The starting design is an 88-residue helical minibinder, modelled against a DNA binding HTH domain-containing protein from Pseudomonadota.

Target sequence: MRQQDMLRTAMKQSGQTRQRLAERLGVSRRTLDKWLLPETSRDFRRMPETALRLLAAQYGVRKSTGLGKPYDWSDPAITDDALILAVLRRAEFSDLVQLCIDQGLDRVKCRVETVLGLVPAAERPILARILARMLRSIDIALTDAAGQRDPA

Starting design: SADAERIRRVFERSLKEQGYSREEIREYISRFRRMARVIENIREASREEVREALEMVQEIMDMAVLAFSEEELEIWHVFLRILLRRLS

A model of the two together, with the target as the first chain:
């Protein structure tokens, strides 16, 4: 789950306004508004670890919210890269689909070699083959109308 | 369809090789046939039927991704795309 989606989920679940959420997280409304901006915005600001932990403690909302497993149960302030590695390591297809929707396919693909280096050598060929097939399937499913050719 | 039947045969064989019981295999194949029917009638399918079909597609990938040929995976990619677009 992206940081913007986490904040919106917390407000939806609690019925709280942006102002109320900012107060509960101990930040200005302006800071919360920067956390809600798209990552491509010049003014975008990452939530600090303390805010991520507070969001998890008070609202039960984490980066792993919406995934089938609590990959971040021990650390709600997990980095996006560490979450990507954890999901790739287990190679569960529905979680990979959602991860690619949340993070972008290219970001997930960029971490495949890293996760392969973290597993025992005996597991690497099998994990590599599984991930290649799963990510190929996701690539085709998500990129069809985005300007790709589709000849009859 | 012929494509769905080809995928069903590979999936069923894979379940047998993995040691699933006859009763478990029957249940999985029943779910597969419902999924195939949803894909064939995608315009008329309810959102609940589409969600159930998507769960089946994803579960088959988890259980049998290595059993499919490249050609069979291409069929699977189309199934996944149809279902994801319908829920978007």

All structures and binding changes described here are computed predictions, with nothing measured at the bench.

The binder meets the target with its third and fourth helices. On helix 3, Q58, M61 and D62 gather around target F93, while V65 and L66 lie against the target helix that carries R129, I130, R133 and M134. Target R133 is also held by the backbone of binder F68, in the connecting loop, and by E70 and L73 on helix 4. Further along that helix, H77, L80 and R81 cover the target surface from S137 to D144. This design is the first running best, and each mutant is made from whichever design holds that place.

The first mutant combines M61E and L66W. If these substitutions go ahead, the running best is predicted to remain by far the better binder. Binder M61 rests on target F93 and M134, and L66 on target R129 and I130, but the mutant cannot be placed on the target with confidence. Glutamate brings a charge to a greasy patch and tryptophan needs much more room than leucine, so either could be responsible. Neither is kept.

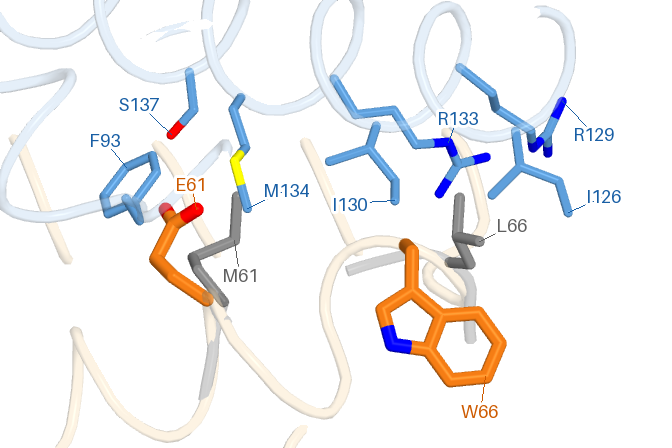
M61E and L66W laid onto the earlier pose near target F93, R129, I130 and M134, with old side chains gray, new ones orange and target residues blue. The close-ups each come from a single predicted structure, whose polar contacts are dashed; a bond that most other predictions lack is treated as absent in the text.

V65I is predicted to be binding-neutral. Like valine, isoleucine lies against target R133 and M134 and hydrogen bonds to R133 through its backbone. It gives up the contact with target I130, and some packing elsewhere lapses, including that of binder M61 on target M134. The site seems to accept an extra carbon without rewarding it, and V65 stays.

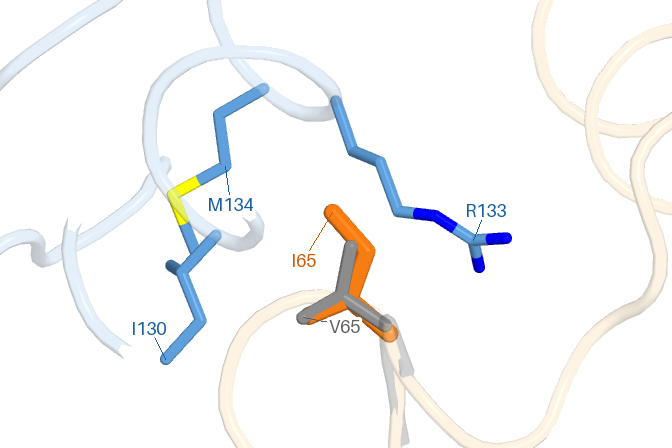
V65I beside target I130, R133 and M134.

Against the target, the E70Y mutant is expected to perform far worse than the running best. Binder E70 forms a salt bridge with target R133, and with tyrosine there no reliable bound arrangement emerges. A large neutral ring cannot replace the charge pairing and may also crowd the arginine. The substitution is dropped.

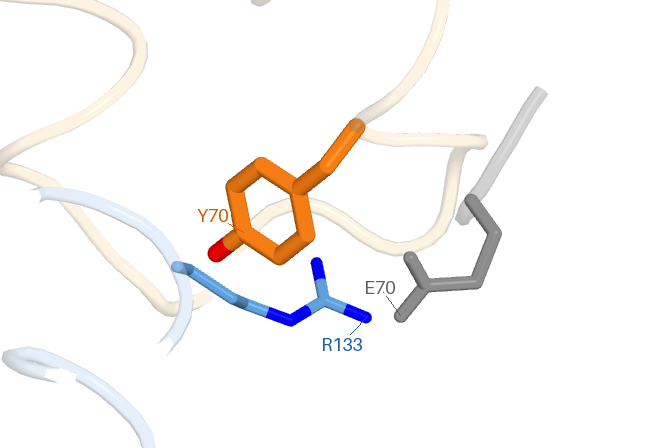
E70Y laid onto the earlier pose, next to target R133.

Should D62M and L73V go ahead together, the running best will be much the stronger binder, according to the prediction. Binder D62 touches target E92 and F93 and accepts a hydrogen bond from the F93 backbone, while L73 leans on target R133. The mutant's position is uncertain. Methionine is a poor stand-in for that hydrogen bond and valine has less reach than leucine, but their effects cannot be separated, and both are discarded.

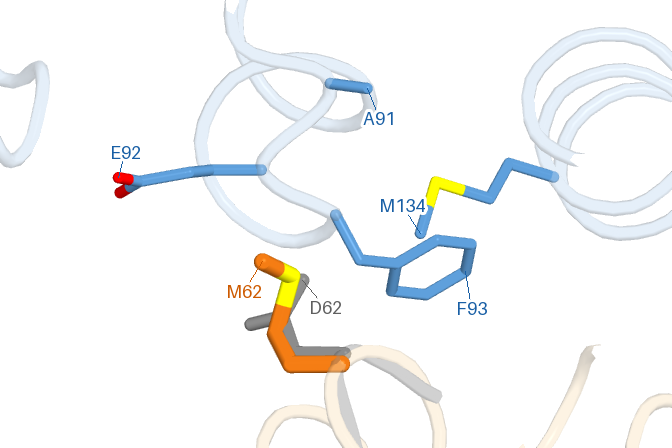
D62M laid onto the earlier pose, among target A91, E92, F93 and M134.

V65W is a large predicted loss for binding. Valine fits between target I130, R133 and M134, whereas the tryptophan mutant finds no convincing fit. Since isoleucine is tolerated here, the likely limit is size: the space can take a slightly longer aliphatic side chain but apparently not a rigid double ring. The binder keeps V65.

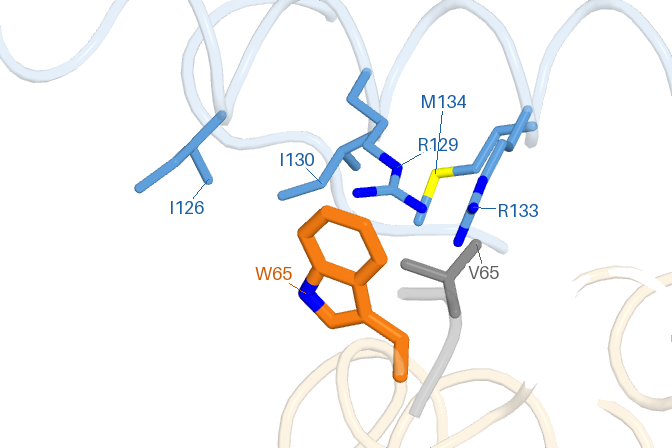
V65W with target I126, R129, I130, R133 and M134.

The R81M mutant is modelled as performing on par with the running best. Arginine lies against target A141 and D144, and methionine retains only the contact with D144. The positive charge therefore seems to add little in this design, despite the nearby aspartate. With nothing gained, R81 remains.

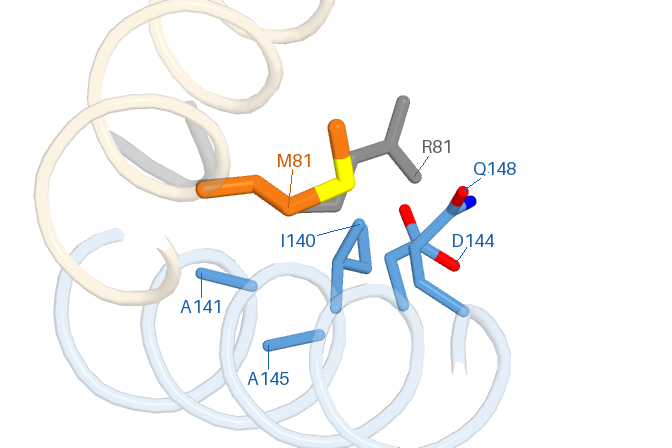
R81M near target I140, A141, D144 and A145.

If D62Y is adopted, the running best is expected to be the better binder by a wide margin. The mutant has no dependable placement on the target. This time position 62 changes alone, which points to the value of the aspartate and its hydrogen bond to the backbone of target F93. A short carboxylate suits a close approach to a backbone amide, where a bulky ring probably does not fit. D62 is retained.

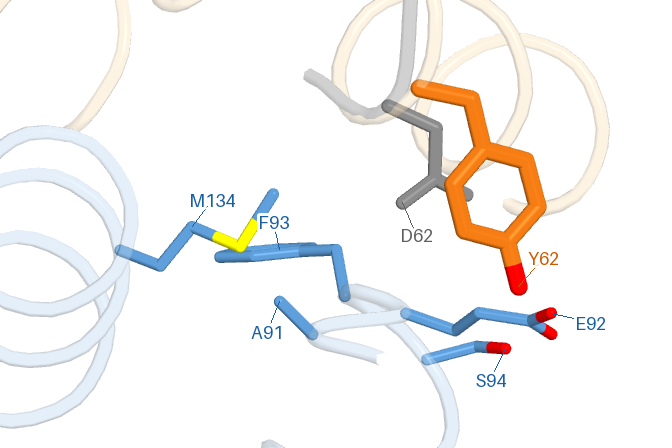
D62Y laid onto the earlier pose, beside target E92, F93 and S94.

Pairing L66I with R81W is a heavy loss for computed binding. In the running best, L66 touches target R129 and I130, and R81 touches target A141 and D144; the mutant's contacts are too uncertain to read. Isoleucine branches closer to the backbone than leucine, and tryptophan is broader and stiffer than arginine or the tolerated methionine. Either shape change could disturb the fit, and the pair is set aside.

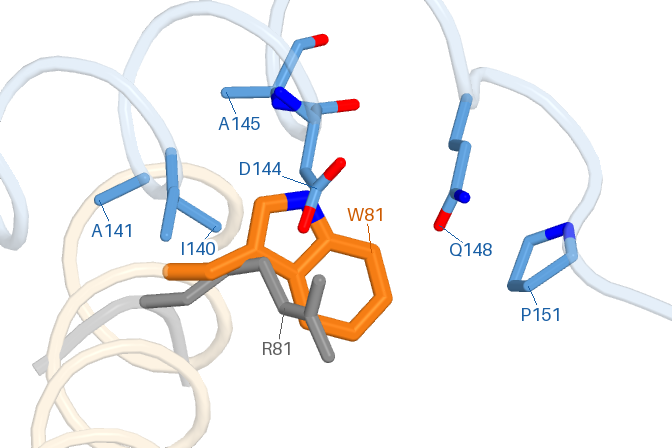
R81W near target I140, A141, D144, A145 and Q148.

Against the target, the mutant carrying F68K and E74S is predicted to do about as well as the running best. The backbone of binder F68 hydrogen bonds to target R133 and E74 grazes target R136, but neither replacement keeps a lasting contact. The binder shifts, gaining hydrogen bonds from its R47 to target Q98 and from its R51 to target S94, while losing contacts that include the bond between D62 and the target F93 backbone. These changes may offset one another. The running best is unchanged.

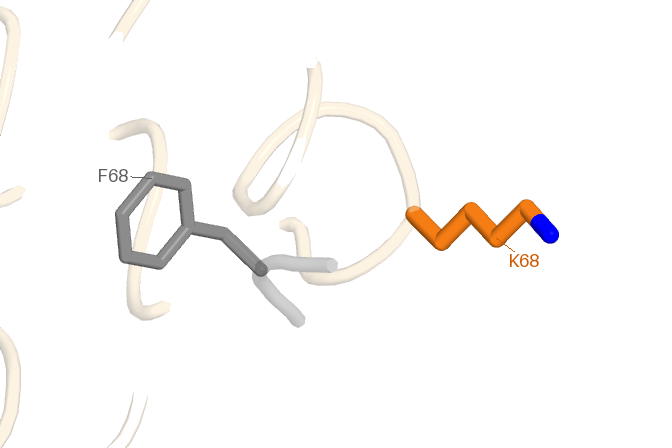
F68K, with the old binder laid onto the new pose and no target residue near enough to draw.

If Q58Y goes ahead, the running best is predicted to be far outperformed as a binder of the target. Tyrosine touches the same target residues as glutamine, F93 and S94, while binder D62 stops packing against F93. A flat ring may cover this partly hydrophobic surface better than a flexible amide, although the contacts alone do not explain so large a gain. Q58Y is carried forward in the new running best.

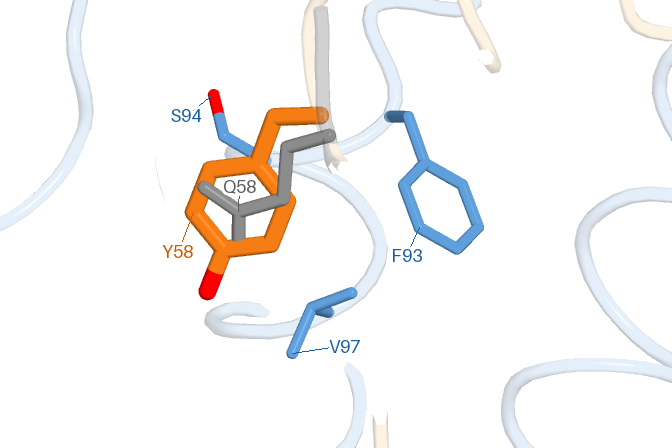
Q58Y beside target F93, S94 and V97.

V78R is a loss for predicted binding. Neither valine nor arginine at this helix 4 position makes sustained contact with the target, and the one new interaction is a salt bridge between binder E70 and target R136. The contacts do not account for the decline. V78 is left in place.

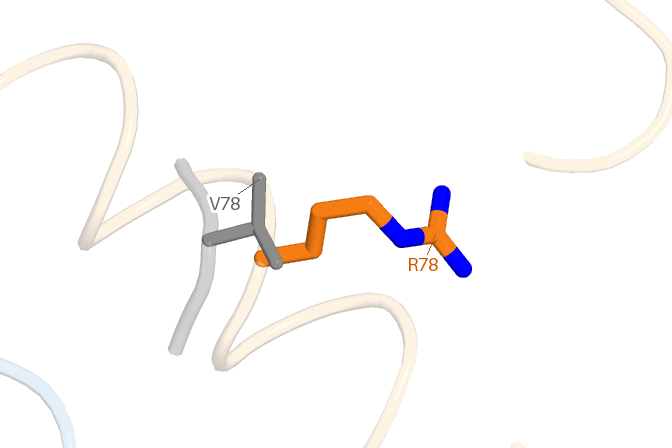
V78R, with no target residue close enough to be drawn.

With Y58A and R81K together, the modelled performance is level with the running best. Alanine only brushes target F93 and S94, where tyrosine sits firmly. Binder R81, which in this design touches target A141 and forms a salt bridge with D144, gives way to a lysine lying against I140 and D144, and binder R85 picks up a salt bridge to D144. That rearrangement may compensate for the missing ring, or part of the benefit of Q58Y may come simply from removing glutamine. Y58 and R81 both stay.

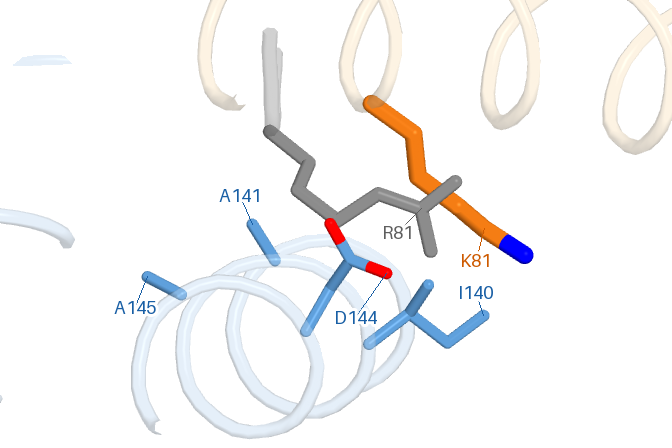
R81K with target I140, A141, D144 and A145.

If L66H and L80Q are introduced, the running best is computed to stay far ahead as a binder. L66 rests on target R129 and I130, and L80 spans target F93 and A141. No trustworthy complex is obtained for the mutant. Both substitutions put polar groups where leucine provides nonpolar packing, a plausible cause that cannot be pinned on either one. Both are rejected.

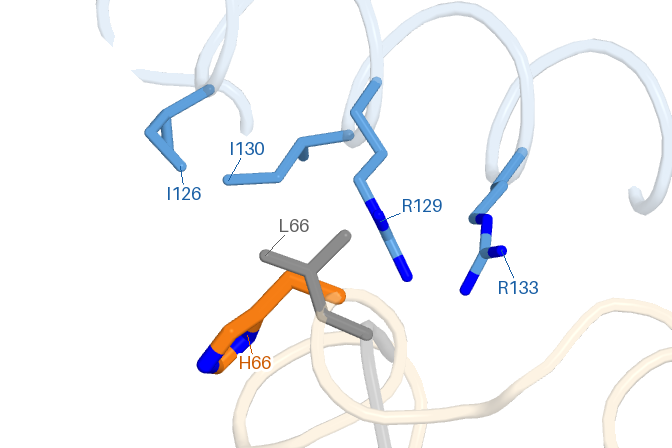
L66H near target I126, R129, I130 and R133.

W76M with H77G is a large predicted gain for binding. Binder W76 has no consistent target contact, and M76 just reaches target S137. H77 lies against target S137 and I140, whereas glycine only skims them and A141. The additions come nearby: binder L66 reaches target I126, the backbone of L73 hydrogen bonds to target S137, and E74 settles on target I140, although E70 loses its salt bridge to target R133. Removing bulk may let the helices sit closer, but neither substitution can be credited alone. Both enter the running best.

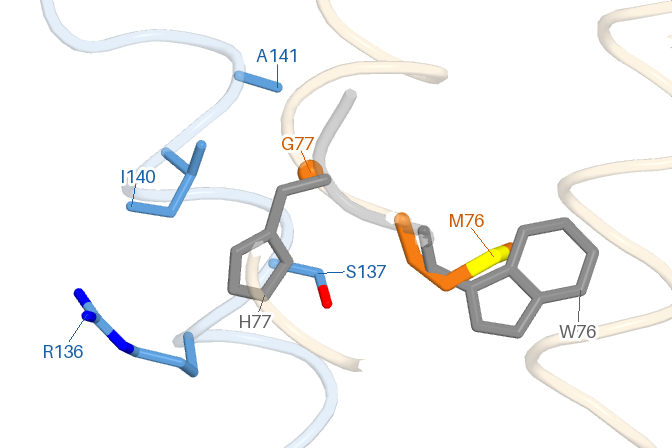
H77G and W76M beside target R136, S137, I140 and A141.

Against the target, the G77V mutant is expected to perform much like the running best. Valine restores packing on target S137 and I140, binder E70 regains its salt bridge to target R133, and R85 hydrogen bonds to the backbone of target D144. In exchange, V65 loses its packing on target R133, L66 its contact with I126, and L73 its bond to S137. Glycine thus appears not to be essential, since a small branched residue serves too, but G77 is kept.

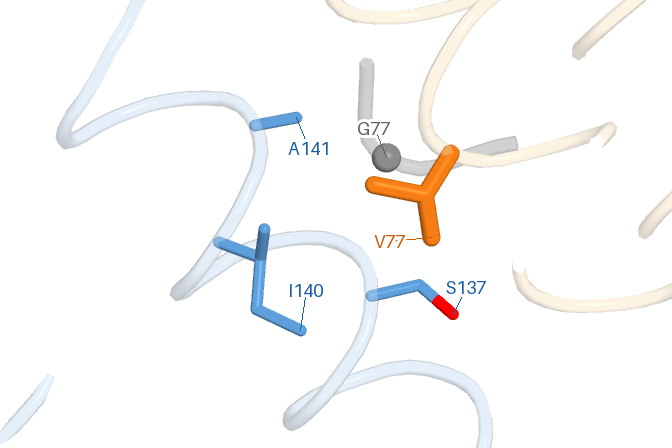
G77V facing target S137, I140 and A141.

If L66I and R81E go ahead, the running best is predicted to be matched as a binder. Isoleucine keeps contact with target I126 and R129, loses I130 and adds a backbone hydrogen bond to R133. Glutamate rests on target A141 and A145, whereas arginine touches I140 and A141 and hydrogen bonds to the I140 backbone. The tolerance of L66I here casts suspicion on tryptophan in the earlier L66I and R81W mutant, though the surrounding design has since changed. Neither substitution is taken up.

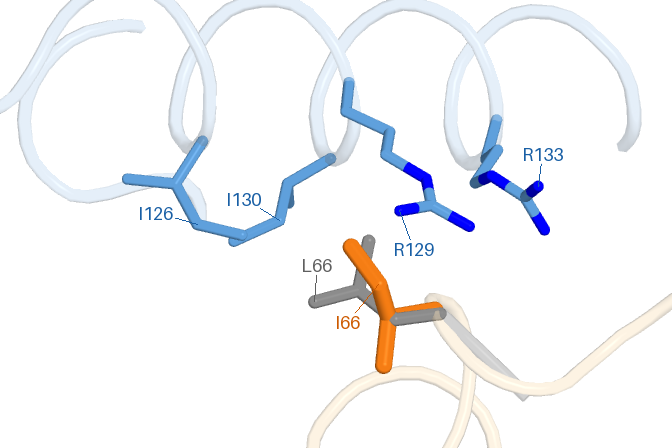
L66I among target I126, R129, I130 and R133.

The best design overall carries Q58Y, W76M and H77G. It ranks far above the start in predicted binding, and its interface is modelled with confidence.

Final design: SADAERIRRVFERSLKEQGYSREEIREYISRFRRMARVIENIREASREEVREALEMVYEIMDMAVLAFSEEELEIMGVFLRILLRRLS

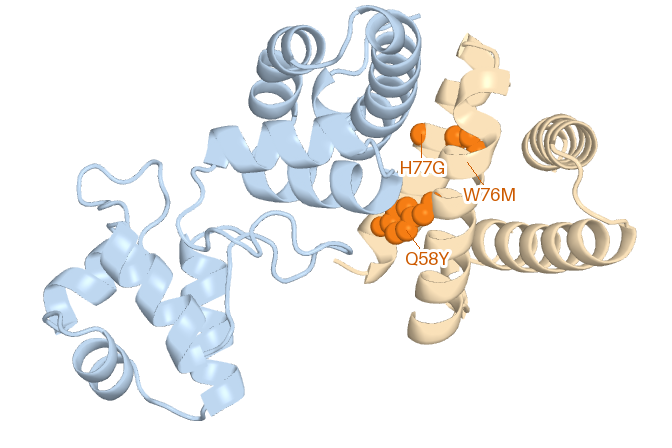
The whole final complex, with the target pale blue, the binder pale orange and the side chains that differ from the start as orange spheres.

For this target, the predictions favor two binder helices that lay nonpolar side chains over target F93 and along the helical face from I126 to A141. Around F93, they favor tyrosine over glutamine at binder position 58, where the ring also reaches target V97, although alanine holds level when paired with K81. Binder M61 and L80 complete the cover of F93, and L84 meets target I101. Positions 65 and 66 suit medium-sized aliphatic residues, and L73 lies along target R133. Near target S137 and I140, methionine at 76 with a small residue at 77, glycine or valine, is preferred to the tryptophan and histidine pair.

Among the polar contacts, the predictions favor aspartate at binder position 62 for the target F93 backbone and glutamate at 70 near the target's arginines. In the final model, E70 and E74 pair with target R136, the backbones of V65 and F68 hold target R133, and R85 pairs with target D144. Position 81 is more permissive, with methionine, lysine and glutamate each appearing in mutants that hold level. The clearest things to avoid are large aromatic rings at 62, 65 and 70, and arginine at 78. Polar or charged residues at 61, 66 and 80, tryptophan at 66 or 81, and methionine at 62 with valine at 73 also look unfavorable, though that evidence comes only from paired substitutions.